# A helical minibinder for an Anaerotruncus VRR-NUC protein

This site on the VRR-NUC domain-containing protein from Anaerotruncus posed a problem of mixed chemistry. Tryptophan, leucine and methionine side chains lay among glutamines and glutamates on a largely helical surface, so a binder had to cover nonpolar patches without stranding the polar groups beside them.

Target sequence: MPIPTESEEQQQLFLWAQWMEGQHPELALLHHIPNEGKRSKATGGRLVAEGLRKGVPDICLPVPNAIYHGLYIELKRINGRASEDQKRWISALNNQGYRAAICFGWDEAAKVIMSYLNIKGGPHHVEE

Starting binder, 63 residues: DKLEGLIRSLRSVITSLVELAAEFQEAVDDGDDDEAYAVLYKIKNASALGITIIKQIEEELAQ

Structure prediction before any mutation:
Amino acid sequence: MPIPTESEEQQQLFLWAQWMEGQHPELALLHHIPNEGKRSKATGGRLVAEGLRKGVPDICLPVPNAIYHGLYIELKRINGRASEDQKRWISALNNQGYRAAICFGWDEAAKVIMSYLNIKGGPHHVEE
Amino acid sequence: DKLEGLIRSLRSVITSLVELAAEFQEAVDDGDDDEAYAVLYKIKNASALGITIIKQIEEELAQ
């Protein structure tokens, strides 16, 4: 079986999130921040002027819990590697009270998301 | 509502499996091996989650 691409891992993560919405409706807020792509020089310049930033993590769950303001994930394939810009963004986000992580494969990312959601005290925390 | 949430997730998995089975057949018919493997990966992961959800439902029904 070939090693899944980064895109295949990301697609699988969002399918997993869709499946798990039945149990965790807040997963409807999980989203992709598209910040790279093939562009003309003119279009690239305009996007930077509009605030595009290199290295921003591609995945965000803007759901606070008792500890963190939200969750960011940089998803890589199993044999992938985070860039220095990505590492800097992860560190800066953690310093600002977000949970931010680099994950290799959708399964690792799903575990991080589930651990995050198990920390109670956010808007989804309800009495039983 | 724990049981209701599990049932909603199971229905979502089953819906995806039906759609993925059709996508897999299409990729095989087209001879697109890369797509066939990509779809099969999704089927495998959906199936594994479905089994886990079924176990959780069985635990809820046993209470």

All structures and binding outcomes here were computed predictions, not measurements. Each variant was made from, and compared with, the best design so far, called the incumbent.

Initially, binder helix 1 lay against the target's Trp19, Gly22 and Gln23. Helix 2 ran from the target's N-terminal loop past Gln12 and Trp106 to Trp19 and Met20.

## Polar contacts on the two helices

Applied to the starting design, K42E was predicted to strongly disfavor binding. Lys42 on binder helix 2 had hydrogen-bonded to the target's Gln11 and rested against Leu15, whereas the variant could not be placed reliably. Glutamate may have been repelled by the target's nearby Glu8.

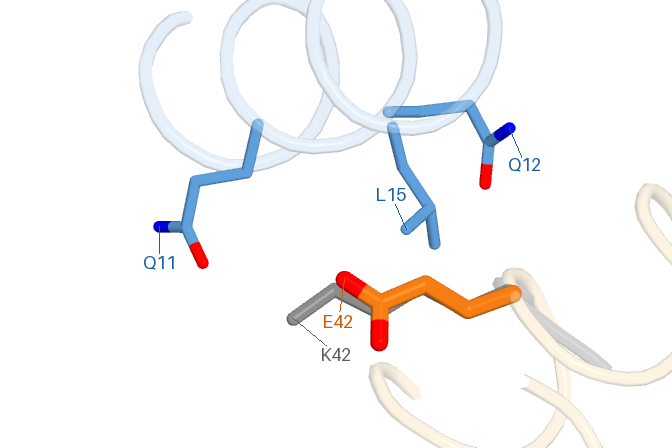
K42E near the target's Gln11, Gln12 and Leu15, with the old side chain gray, the new one orange and target residues blue. The close-ups each come from a single predicted structure, whose polar contacts are dashed; some don't hold up in repeat predictions, and the text doesn't count them.

In the modelling, S9A appeared to compromise binding severely. Ser9 on helix 1 had hydrogen-bonded to the target's Gln23 and the backbone of Trp19. No convincing complex emerged with alanine, suggesting that the hydroxyl anchored this helix.

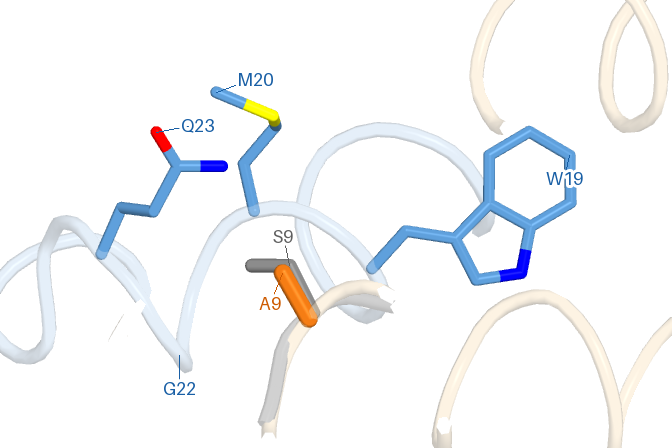
S9A overlaid on the earlier pose, beside the target's Trp19, Gly22 and Gln23.

For the K42F variant, predicted affinity rose, and it became the incumbent. Phe42 gave up the hydrogen bond to the target's Gln11 but lay against Glu8, Gln11, Gln12 and Leu15. Covering the leucine and the carbon stems of those polar residues probably outweighed the lost bond.

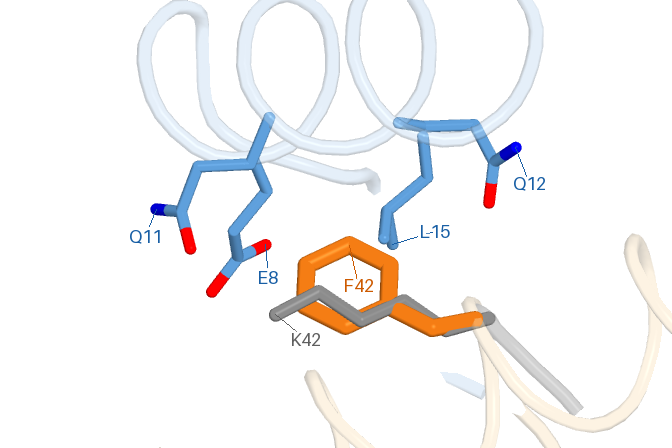
K42F among the target's Glu8, Gln11, Gln12 and Leu15.

## Helix 2 along Glu8, Gln12 and Trp106 of the target

Variant D34N roughly matched the incumbent in computed affinity and was not kept. Both aspartate and asparagine only grazed the target's Glu8, so the charge was probably too peripheral to matter.

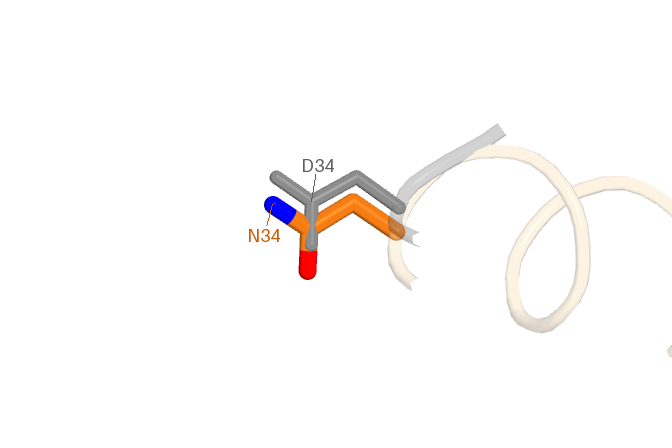
D34N on the binder, with no target residue close enough to be drawn.

The modelled complex bearing Y41K and N45V was likely much looser. The binder's Tyr41 had touched the target's Met1, Pro4, Gln12 and Trp106 and hydrogen-bonded to Glu9 and Trp106, while lysine merely brushed Pro4 and Gln12. Val45 still met the target's Gln12 and Trp106 but lacked asparagine's hydrogen bond to Gln12. Either loss could have contributed.

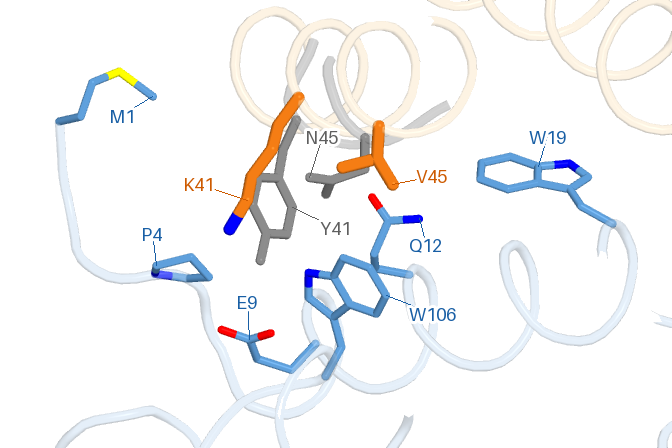
Y41K and N45V facing the target's Pro4, Glu9, Gln12 and Trp106.

Y41H with A46V was expected to lower affinity sharply, and gave no dependable binding geometry. Histidine may have fallen short of tyrosine's hydrogen-bond partners, or valine may have crowded the target's Trp19, against which the binder's Ala46 had sat.

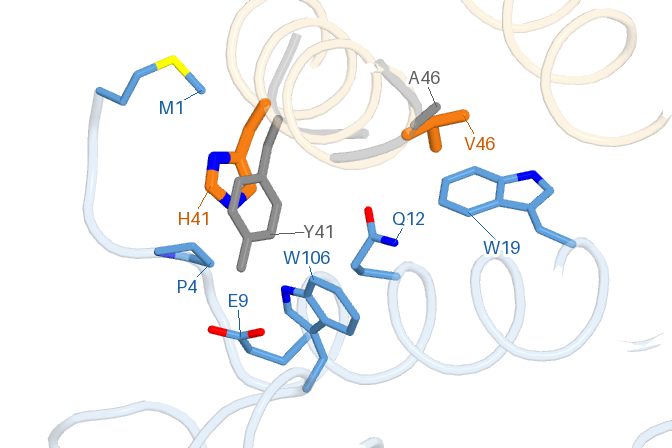
Y41H and A46V overlaid on the earlier pose, near the target's Glu9, Trp19 and Trp106.

## The target's Gln23 edge and Leu15 patch

Applied to the incumbent, L6K was about neutral for predicted binding and was not adopted. Lysine leaned on the target's Gln23 as leucine had, its methylene chain presumably serving equally well at this helix 1 position.

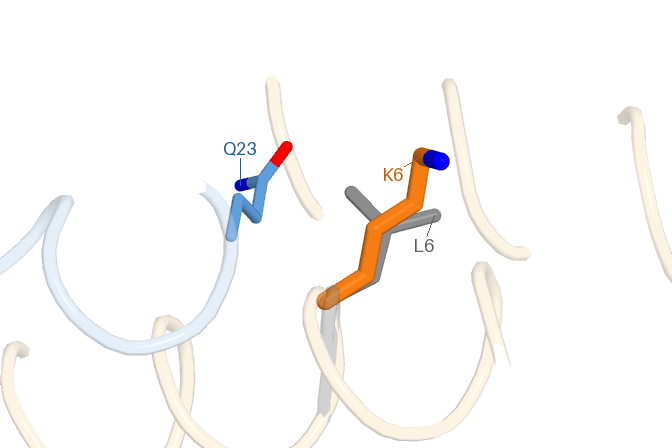
L6K beside the target's Gln23.

By prediction, G5L with F42L appeared to compromise binding badly, leaving no trustworthy placement. The binder's Gly5 had skimmed the target's Gly22 and Gln23, where leucine may not have fitted. Leu42 may also have covered the target's Leu15 patch less well than a flat ring.

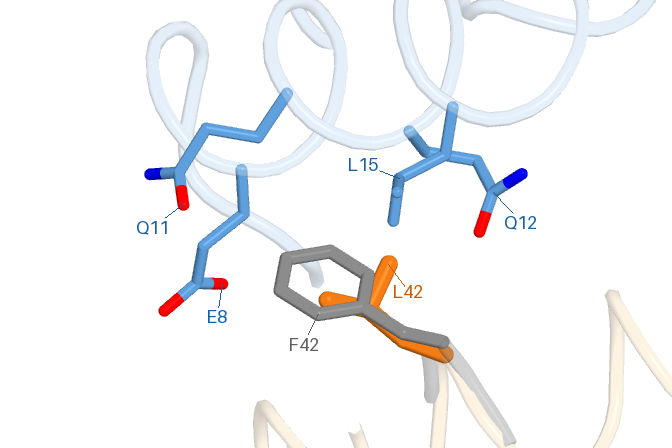
F42L overlaid on the earlier pose, among the target's Glu8, Gln11, Gln12 and Leu15.

For the S9H variant, computed affinity fell steeply. In the incumbent, Ser9 bonded to the target's Gln23 side chain and the backbones of Trp19 and Gln23. Histidine yielded no reliable complex despite being able to form hydrogen bonds, which suggested that size mattered along with polarity.

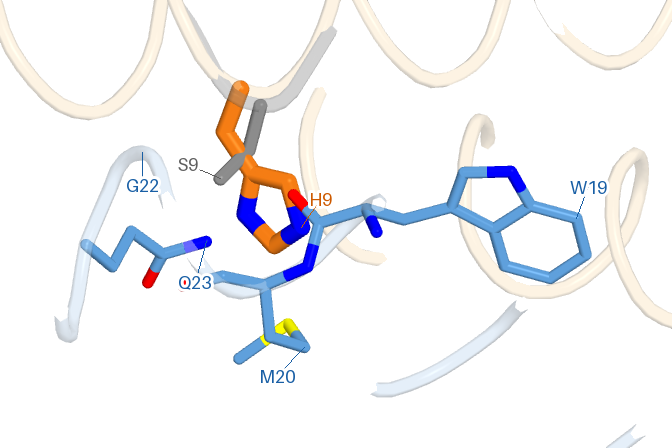
S9H overlaid on the earlier pose, beside the target's Trp19, Gly22 and Gln23.

The variant combining G5M and V13F had greatly decreased predicted affinity, and its position on the target was uncertain. Both changes added bulk to helix 1, the first near the target's Gly22 and the second where valine already met Trp19. Crowding at either spot was plausible.

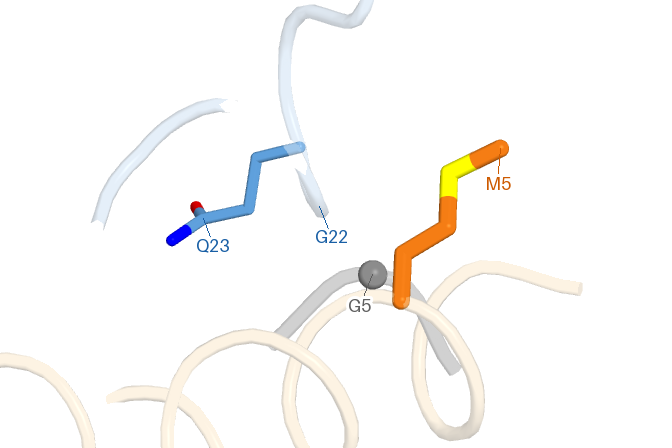
G5M near the target's Gly22 and Gln23.

With Y41M and F42H, the complex was predicted to be far looser, and no clear arrangement emerged. Methionine lacked tyrosine's ring and hydroxyl, while histidine offered the target's Leu15 a more polar partner than phenylalanine. Their effects could not be separated.

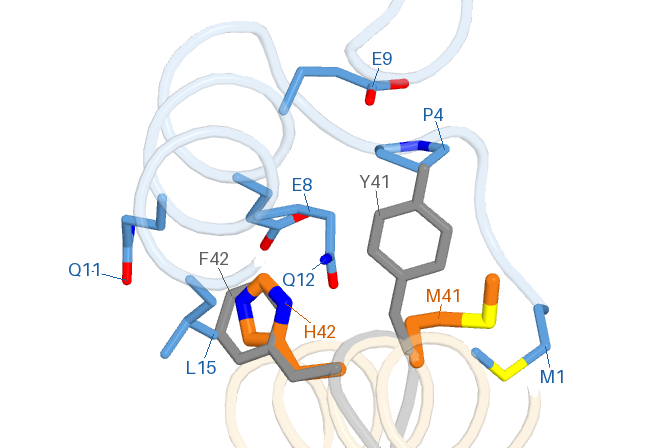
Y41M and F42H overlaid on the earlier pose, near the target's Pro4, Glu9, Gln12 and Leu15.

S9D with F42T was expected to lower affinity greatly. Asp9 still bonded to the target's Gln23 but traded the Trp19 backbone for that of Gly22, which the binder's Arg8 stopped bonding to. Thr42 touched the target's Trp19 instead of the patch phenylalanine had covered. The rearranged hydrogen bonds apparently did not offset these losses.

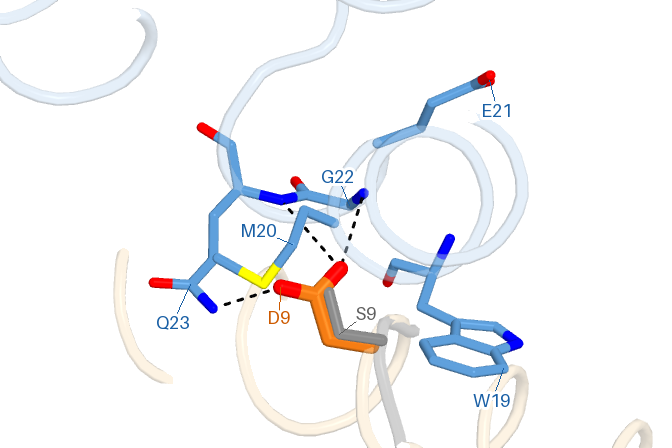
S9D beside the target's Trp19, Met20, Gly22 and Gln23.

## Around the target's Trp19

Applied to the incumbent, L49V with Q56G favored predicted binding, and both helix 2 changes were carried forward. Val49 kept contact with the target's Trp19 but released Met20, and Gly56 lost a faint touch on Gln23. The binder's Tyr41 also shifted its packing from the target's Gln12 to Glu9. These contacts did not readily explain the gain, and neither change was tested alone.

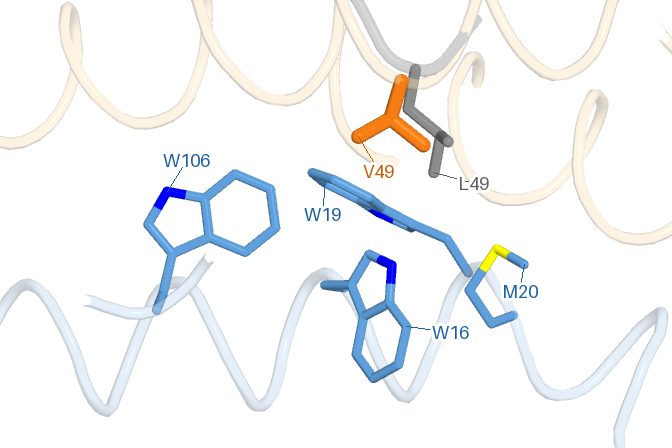
L49V near the target's Trp16, Trp19, Met20 and Trp106.

As modelled, A46M appeared to compromise binding heavily, with no credible docked structure. The binder's Ala46 had sat directly against the target's Trp19, probably leaving little room for more than a methyl group. The earlier variant containing A46V was consistent with that reading.

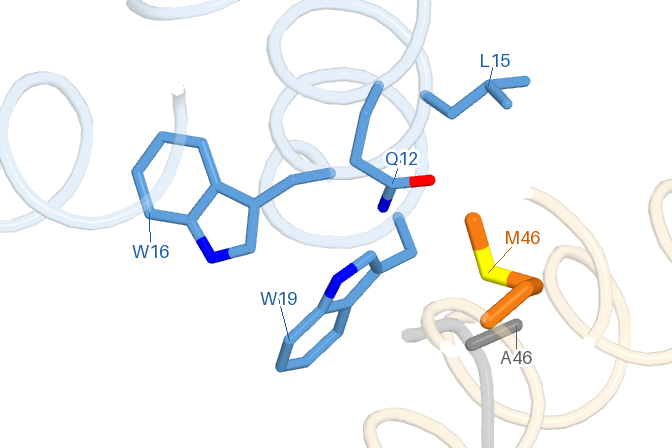
A46M among the target's Gln12, Leu15, Trp16 and Trp19.

For the variant with V13L and S16A, predicted affinity fell. Both new helix 1 residues still touched the target's Trp19, but that tryptophan lost its hydrogen bond with the binder's Ser16 and its contact with Ser12. The missing hydroxyl was a plausible cause, although the larger leucine could also have disturbed the fit.

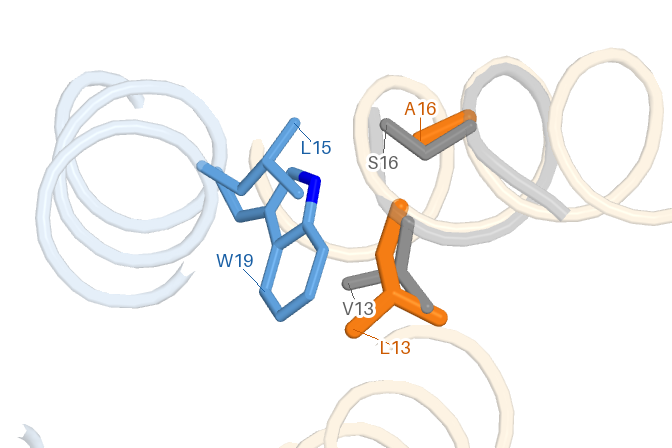
V13L and S16A beside the target's Leu15 and Trp19.

## From the target's N-terminal loop to its tryptophans

The variant carrying E35K and L40V had increased computed affinity and became the incumbent. On helix 2, Val40 settled against the target's Met1, which leucine had scarcely reached. Binder position 35 made no lasting contact before or after, though lysine might have complemented the acidic target from a distance. Either change could have been responsible.

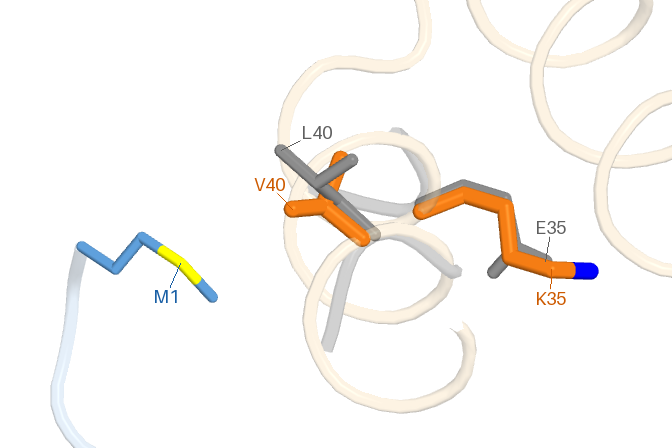
E35K and L40V with the target's Met1.

The modelled complex bearing F42W and N45F was likely much looser. Trp42 lost phenylalanine's contact with the target's Glu8, and Phe45 reached Trp19 but forfeited the hydrogen bond to Gln12. Although the binder's Tyr41 gained a bond to that glutamine, its Tyr37, Ala38 and Val40 lost contact with the target's Pro2, Glu8 and Met1, respectively. The larger rings may have levered that stretch of helix away.

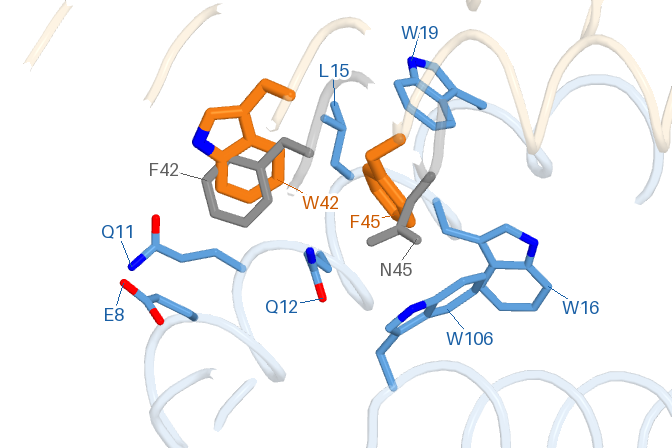
F42W and N45F facing the target's Glu8, Gln12, Leu15, Trp19 and Trp106.

F42W with N45Y was expected to lower affinity drastically, and the binder found no well-defined seat. This pair again replaced the binder's Phe42 and Asn45 with larger residues around the target's Gln12. Overfilling seemed likely, but could not be pinned on one position.

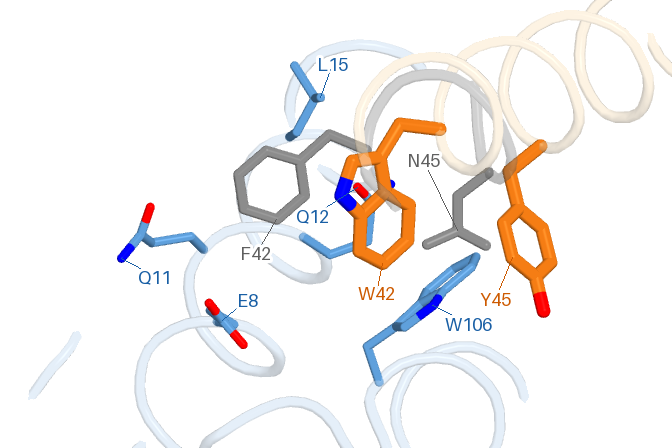
F42W and N45Y near the target's Gln11, Gln12, Leu15 and Trp106.

Applied to the incumbent, S16D disfavored predicted binding. Asp16 preserved both the packing and the hydrogen bond with the target's Trp19, while the binder's Arg8 no longer rested on the target's Gly22. With local contacts unchanged, the cost may have come from partly burying a charge beside the indole ring.

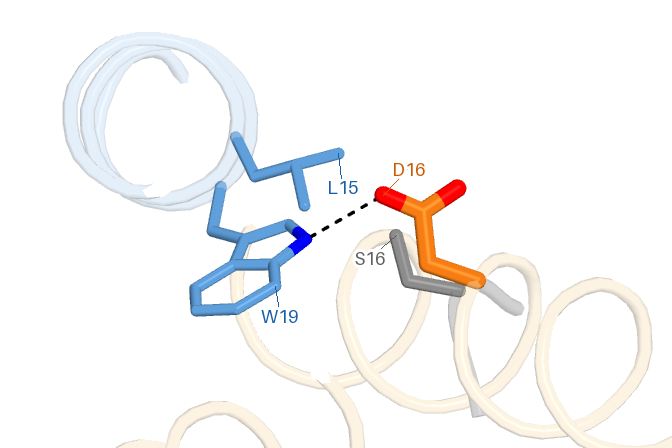
S16D beside the target's Leu15 and Trp19.

## The whole interface

The best design carried E35K, L40V, K42F, L49V and Q56G. It was predicted to bind far better than the starting design, with a confidently modelled interface.

Final sequence: DKLEGLIRSLRSVITSLVELAAEFQEAVDDGDDDKAYAVVYFIKNASAVGITIIKGIEEELAQ

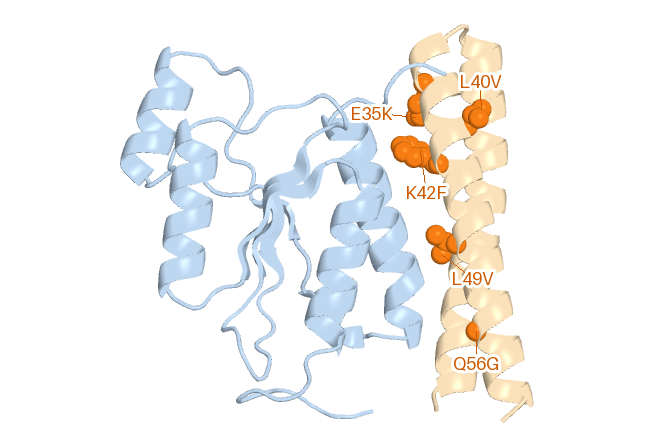
The final complex, with the target pale blue, the binder pale orange and side chains that differ from the start as orange spheres.

On binder helix 1, the predictions favored small, neutral hydrogen-bonding side chains: Ser9 for the target's Gln23 and nearby backbone, and Ser16 for its Trp19. Compact binder residues, namely Ser12, Val13, Ala46 and Val49, completed the cradle around that tryptophan.

On helix 2, they favored Phe42 across the target's Glu8, Gln11, Gln12 and Leu15. Paired changes also supported keeping Tyr41, with its ring and its bonds to the target's Glu9 and Trp106, and Asn45, with its bond to Gln12. The binder's Val49 with Gly56, and Lys35 with Val40, were favored as pairs, while positions 6 and 34 tolerated the changes tried.

The predictions argued against acidic residues at binder positions 16 and 42, replacing the serine at 9, and adding bulk at 46. Larger residues at 5, 13 and 45, and tryptophan at 42, also fared poorly, though they were tried only alongside other changes.